# Editing a minibinder against a Balneola AraC family regulator

The target is an AraC family transcriptional regulator from Balneola sp.

Target sequence: MHKIENAVDILGEHITRVTTVAEWAELMGYSSADYFSKKVKTHYGCSPKEIYIQQKIKKIKECLRTSPDDIYYCIARELGFANDTALYKFVNRHTGMCIGSLKRESEKGV

Starting binder sequence: MSEELKKYARSIIRFALRRPDARNEFLGDAIVYYAKQHGAKSLDDLEKRIEKELRKLAKENPEKKEEYEELLEIAREQFKRVRKELEKQ

Every structure and binding outcome here is a prediction drawn from a modeled interface, not a measurement.

## Candidate 1: K56E

With K56E, predicted affinity rises over the starting design. Binder position 56 lies in helix 3, and neither lysine nor glutamate keeps any lasting contact with the target, so the contacts do not explain the gain. This candidate becomes the template, the design on which further edits are made.

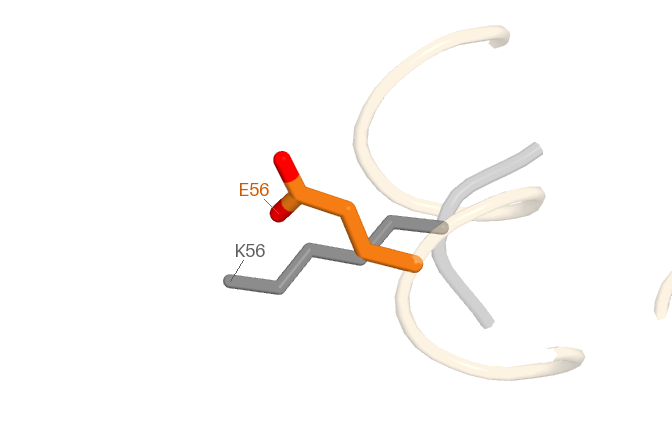
K56E is shown with the old side chain in gray and the new one in orange, with no target residue (blue in close-ups) near enough to draw. Only one of the repeated predictions is pictured each time, with dashes for its possible hydrogen bonds; a bond that most other predictions lack is treated as absent in the text.

## Candidate 2: F15K

F15K is predicted to impair binding severely. In the template, Phe15 of helix 1 rests against target Arg77 and Glu78; with lysine there, the binder cannot be placed reliably. Lysine probably offers too little flat surface, and it may bring positive charge close to target Arg77. The template keeps Phe15.

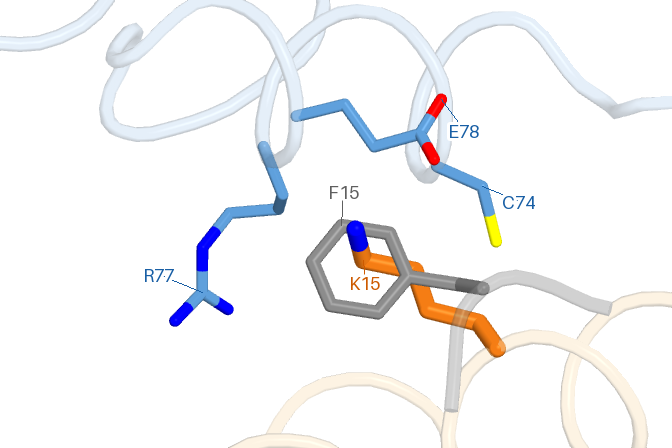
F15K is shown beside target Cys74, Arg77 and Glu78.

## Candidate 3: F15Y

Predicted affinity falls with F15Y. Tyrosine retains the ring that lies against target Arg77 and Glu78, yet the model settles on no trustworthy complex. The added hydroxyl may be hard to accommodate in this template, and the edit is set aside.

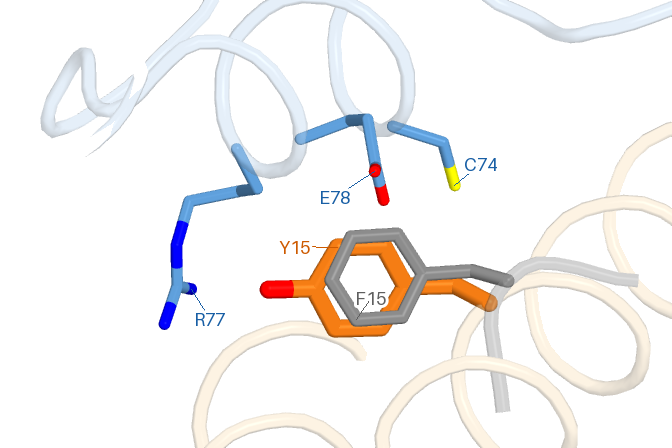
F15Y appears with target Cys74, Arg77 and Glu78.

## Candidate 4: D29E

D29E is expected to reduce affinity. Binder Asp29, in helix 2, sits against target Arg77 and forms a salt bridge with it, whereas the Glu29 candidate has no well-defined binding mode. Since the charge is unchanged, the longer side chain may simply fit less well. Asp29 stays.

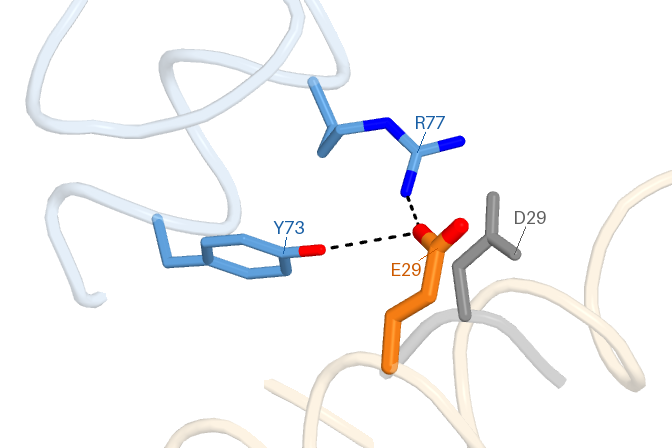
D29E is drawn next to target Tyr73 and Arg77.

## Candidate 5: K7F and I12R

Together, K7F and I12R make predicted affinity fall sharply. In the template's helix 1, Lys7 leans on target Ile71 and Ile12 grazes target Cys74. After the edits, the binder's placement is uncertain. A charged arginine could be costly beside this largely nonpolar patch, but its effect cannot be separated from that of Phe7. Neither edit is kept.

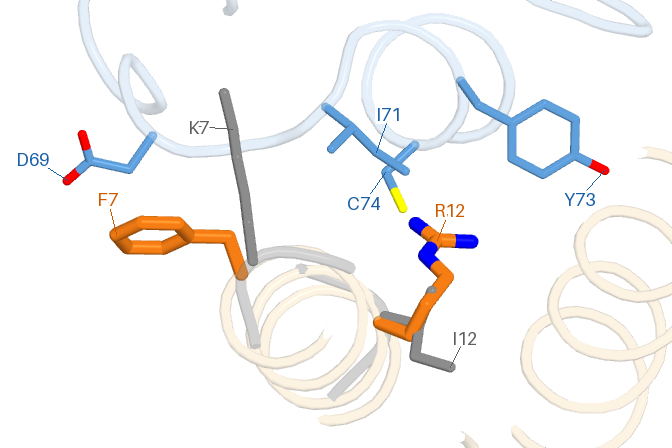
K7F and I12R are overlaid on the template's pose, near target Asp69, Ile71, Tyr73 and Cys74.

## Candidate 6: I12F, F15Y and A22E

The combination of I12F, F15Y and A22E is predicted to improve binding greatly. Where binder Ile12 only brushes target Cys74, Phe12 packs against both Ile71 and Cys74. Binder Tyr15 preserves the ring contact with target Arg77 and Glu78 and adds a hydrogen bond to the Arg77 backbone. In the binder's loop, Glu22 forms a salt bridge with target Arg17, where Ala22 has no lasting contact, and Arg19 gains one with target Glu78.

Because F15Y alone is unfavorable, either its effect depends on its neighbors or the other edits outweigh it. All three edits enter the template.

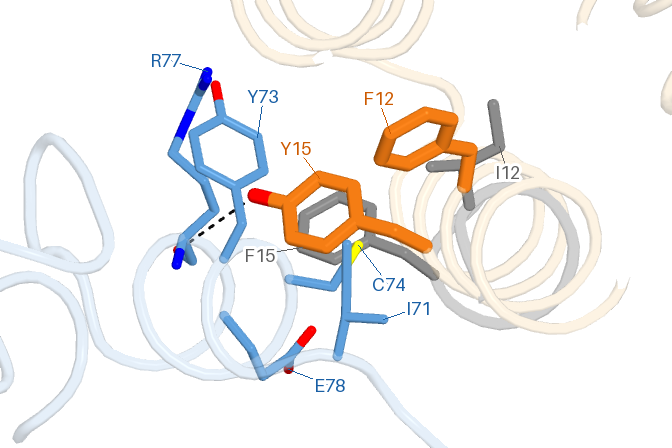
F15Y and I12F are shown among target Ile71, Tyr73, Cys74, Arg77 and Glu78.

## Candidate 7: K7A, F26N and Y33F

Predicted affinity falls when K7A, F26N and Y33F are combined. Binder Ala7 hardly reaches target Ile71. In helix 2, Asn26 only skims target Arg77, whereas Phe26 covers both Cys74 and Arg77. Binder Phe33 still lies against target Tyr73 and Asp84 but lacks the hydroxyl to hydrogen bond with Asp84.

Elsewhere, binder Tyr15 gains contact with target Cys74 but loses its backbone hydrogen bond, and binder Arg18 loses its salt bridge to target Glu78. Any of these losses could contribute. The template is unchanged.

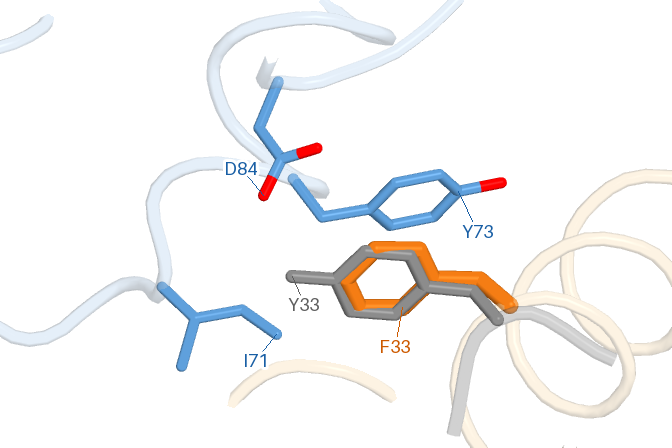
Y33F is drawn with target Ile71, Tyr73 and Asp84.

## Candidate 8: S11Y and D29Q

S11Y with D29Q is expected to reduce affinity drastically. Binder Ser11, in helix 1, nestles against target Ile71 and Cys74 and hydrogen bonds to the Ile71 backbone. The edited binder finds no dependable position on the target. Tyrosine is plausibly too large for the serine's space, and neutral glutamine cannot reproduce the salt bridge from binder Asp29 to target Arg77. Either could be responsible, and both are dropped.

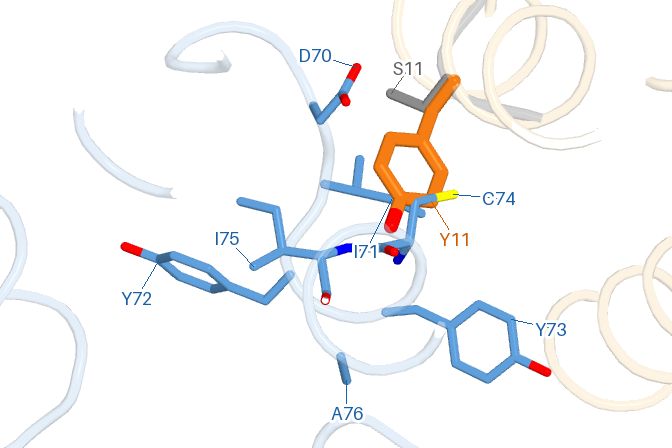
S11Y is superimposed on the template's pose, beside target residues Asp70 through Ala76.

## Candidate 9: F12I and Y33H

The pair F12I and Y33H is predicted to impair binding. Returning binder position 12 to isoleucine gives up the contact with target Ile71 and leaves only a light touch on Cys74. Binder His33 still meets target Tyr73 and hydrogen bonds to Asp84, but no longer packs against that aspartate. Both side chains are smaller, which suggests that reduced packing is the cost. The template retains Phe12 and Tyr33.

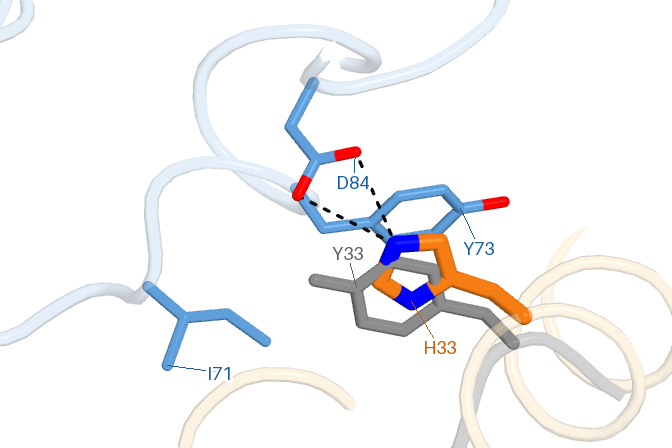
Y33H appears beside target Ile71, Tyr73 and Asp84.

## Candidate 10: F12I and E22D

With F12I and E22D, predicted affinity falls. Binder Ile12 again makes only marginal contact with target Cys74, and the shorter Asp22 pairs with target Arg77 instead of Arg17. Target Arg77 also loses its backbone hydrogen bond from binder Tyr15 and its packing with binder Asp29.

Candidates 9 and 10 share F12I, which points toward a useful role for Phe12, although neither tests it alone. These edits are not carried forward.

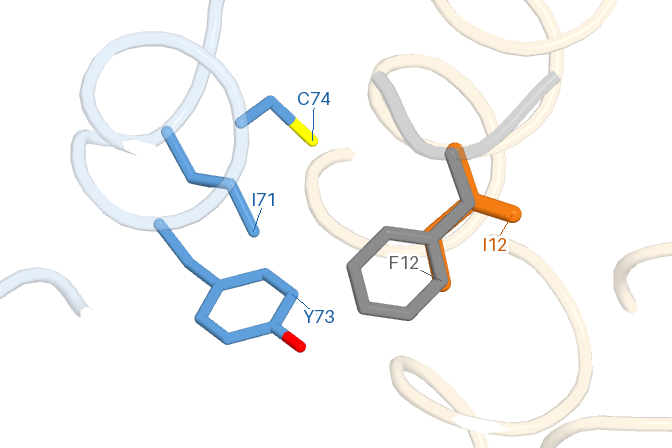
F12I is shown with target Ile71, Tyr73 and Cys74.

## Candidate 11: A16M and R19H

A16M plus R19H is expected to enhance affinity. In the binder's loop, Arg19 forms a salt bridge with target Glu78 but also sits near the positive charge of target Arg17. His19 hydrogen bonds to that glutamate and rests against it. A mostly neutral histidine may thus hold the same partner while easing repulsion.

Binder position 16, in helix 1, has no persistent target contact as alanine or methionine, though an indirect contribution is possible. Both edits join the template.

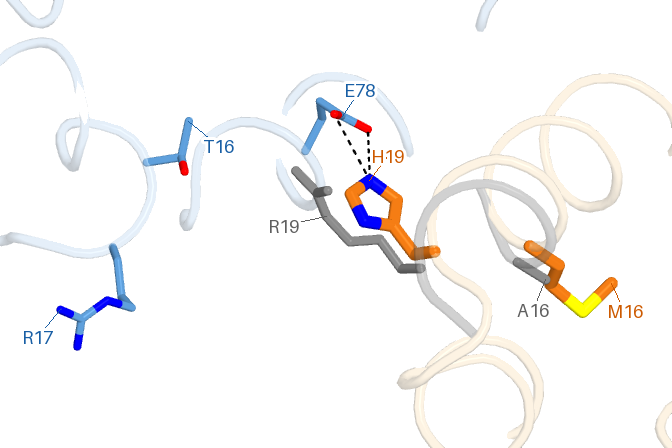
R19H and A16M are drawn with target Thr16, Arg17 and Glu78.

## Candidate 12: Y8H, K41E and Q78E

Predicted affinity is essentially unchanged by Y8H, K41E and Q78E. In helix 1, binder His8 lies against target Ile71 as Tyr8 does, suggesting that either ring can serve. Binder positions 41 and 78, in helices 3 and 4, stay off the interface. Binder Ser11 gains a hydrogen bond to target Asp70 and loses its packing with Cys74. The template stands.

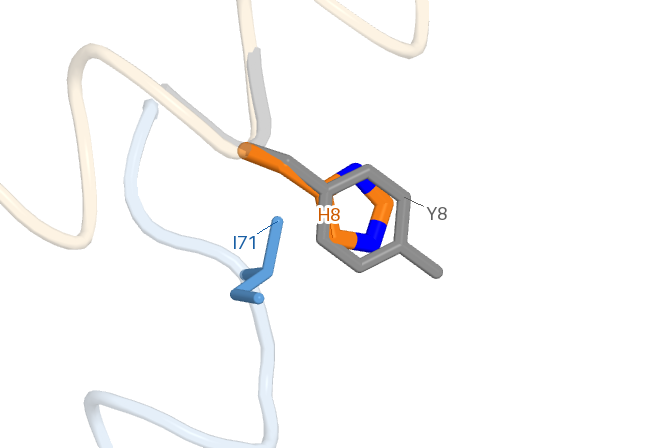
Y8H is shown next to target Ile71.

## Candidate 13: S11E, F26D and D29Y

Predicted affinity falls steeply with S11E, F26D and D29Y. In the template, Ser11 bonds to the backbone of target Ile71, Phe26 spans target Tyr73, Cys74 and Arg77, and Asp29 pairs with that arginine. The candidate yields no credible docked arrangement.

Likely problems include a larger, charged group in the serine's tight space, a carboxylate replacing a packing ring, and removal of the acid at position 29. Their shares are unknown, and all three edits are discarded.

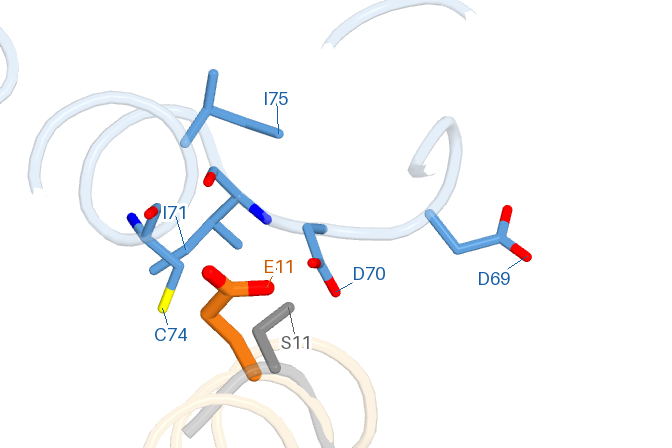
S11E is laid over the template's pose, with target Asp69, Asp70, Ile71, Cys74 and Ile75.

## Candidate 14: Y33I

Y33I is predicted to impair binding. Binder Ile33 still touches target Tyr73 but loses the tyrosine's packing and hydrogen bond with target Asp84. Binder Asp29 also stops packing against target Arg77. This single edit shows a preference for tyrosine over isoleucine, probably because its long ring and hydroxyl reach the aspartate. Tyr33 remains in the template.

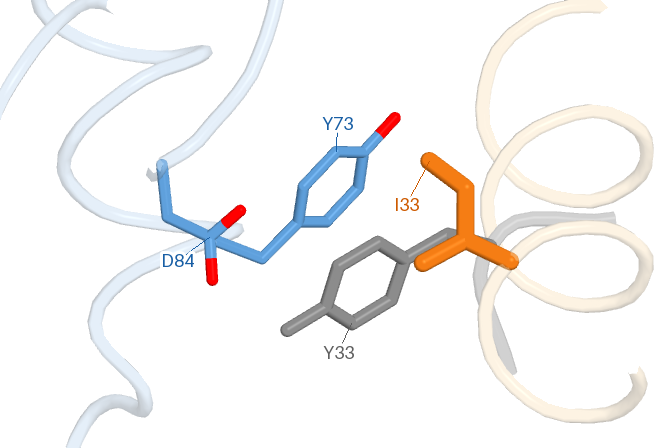
Y33I is drawn beside target Tyr73 and Asp84.

## Candidate 15: N24H and E47Q

N24H and E47Q leave predicted affinity about level. Binder positions 24, in helix 2, and 47, in helix 3, have no sustained contact with the target before or after, which is consistent with the neutral result. The edits are not adopted.

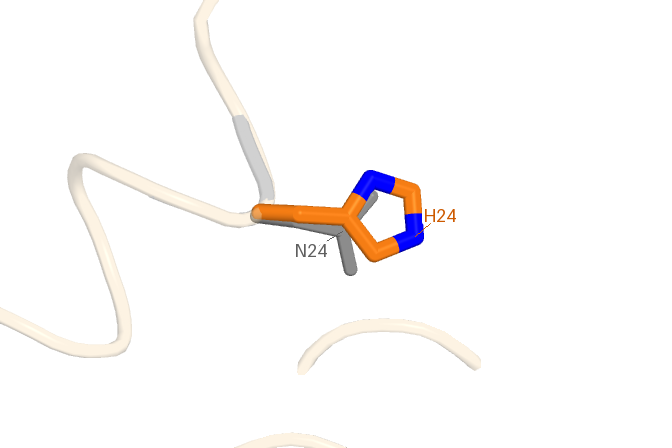
N24H is shown with no target residue close enough to draw.

## Candidate 16: E63K, E66D and L71I

With E63K, E66D and L71I, predicted affinity holds roughly steady. Binder position 63 is in a loop and positions 66 and 71 are in helix 4, and none engages the target in either form. Binder Ser11 picks up a hydrogen bond to target Asp70 without evident benefit. The template is kept as it is.

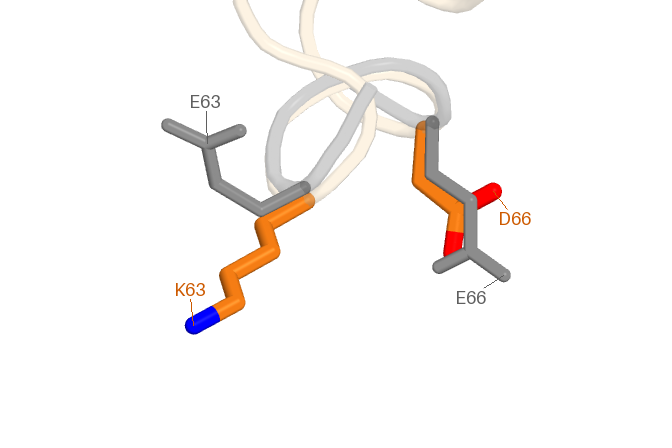
E63K and E66D appear with no target residue within drawing range.

## The resulting design

The best design is candidate 11, which carries I12F, F15Y, A16M, R19H, A22E and K56E. Its predicted affinity is far above that of the starting design, and its interface is modeled with confidence.

Final binder sequence: MSEELKKYARSFIRYMLRHPDERNEFLGDAIVYYAKQHGAKSLDDLEKRIEKELRELAKENPEKKEEYEELLEIAREQFKRVRKELEKQ

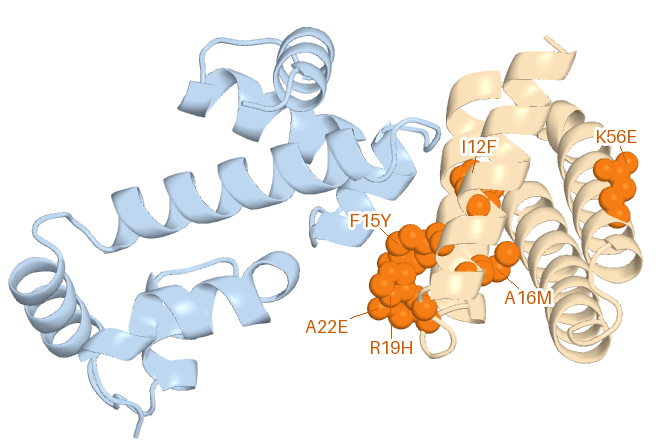
The whole final complex shows the target in pale blue and the binder in pale orange, with side chains that differ from the start as orange spheres.

## What this target wants from a binder

The predictions favor aromatic packing from binder helices 1 and 2 over target Ile71, Tyr73, Cys74 and Arg77. Binder Phe12 covers target Ile71 and Cys74, Phe26 spans Tyr73, Cys74 and Arg77, and Tyr33 meets Tyr73 while hydrogen bonding to Asp84. Binder position 15 suits a ring against target Arg77 and Glu78, with tyrosine favored only as part of the set including Phe12 and Glu22. Binder Lys7 and Tyr8 add contact with target Ile71, and the small Ser11 reaches its backbone.

Around this patch, the models favor matched polar partners. Binder Arg14 and Arg18 pair with target Asp70, and Arg18 also with Glu78. The short binder Asp29 pairs with target Arg77, and binder His19 meets target Glu78 without a close like charge at target Arg17.

Single edits argue against lysine at binder position 15, glutamate at 29 and isoleucine at 33. Combined edits suggest, less directly, avoiding bulky or charged residues at 11, isoleucine or arginine at 12, and small polar residues at 26. Candidates edited only away from the interface change predicted affinity little, apart from the unexplained gain with K56E.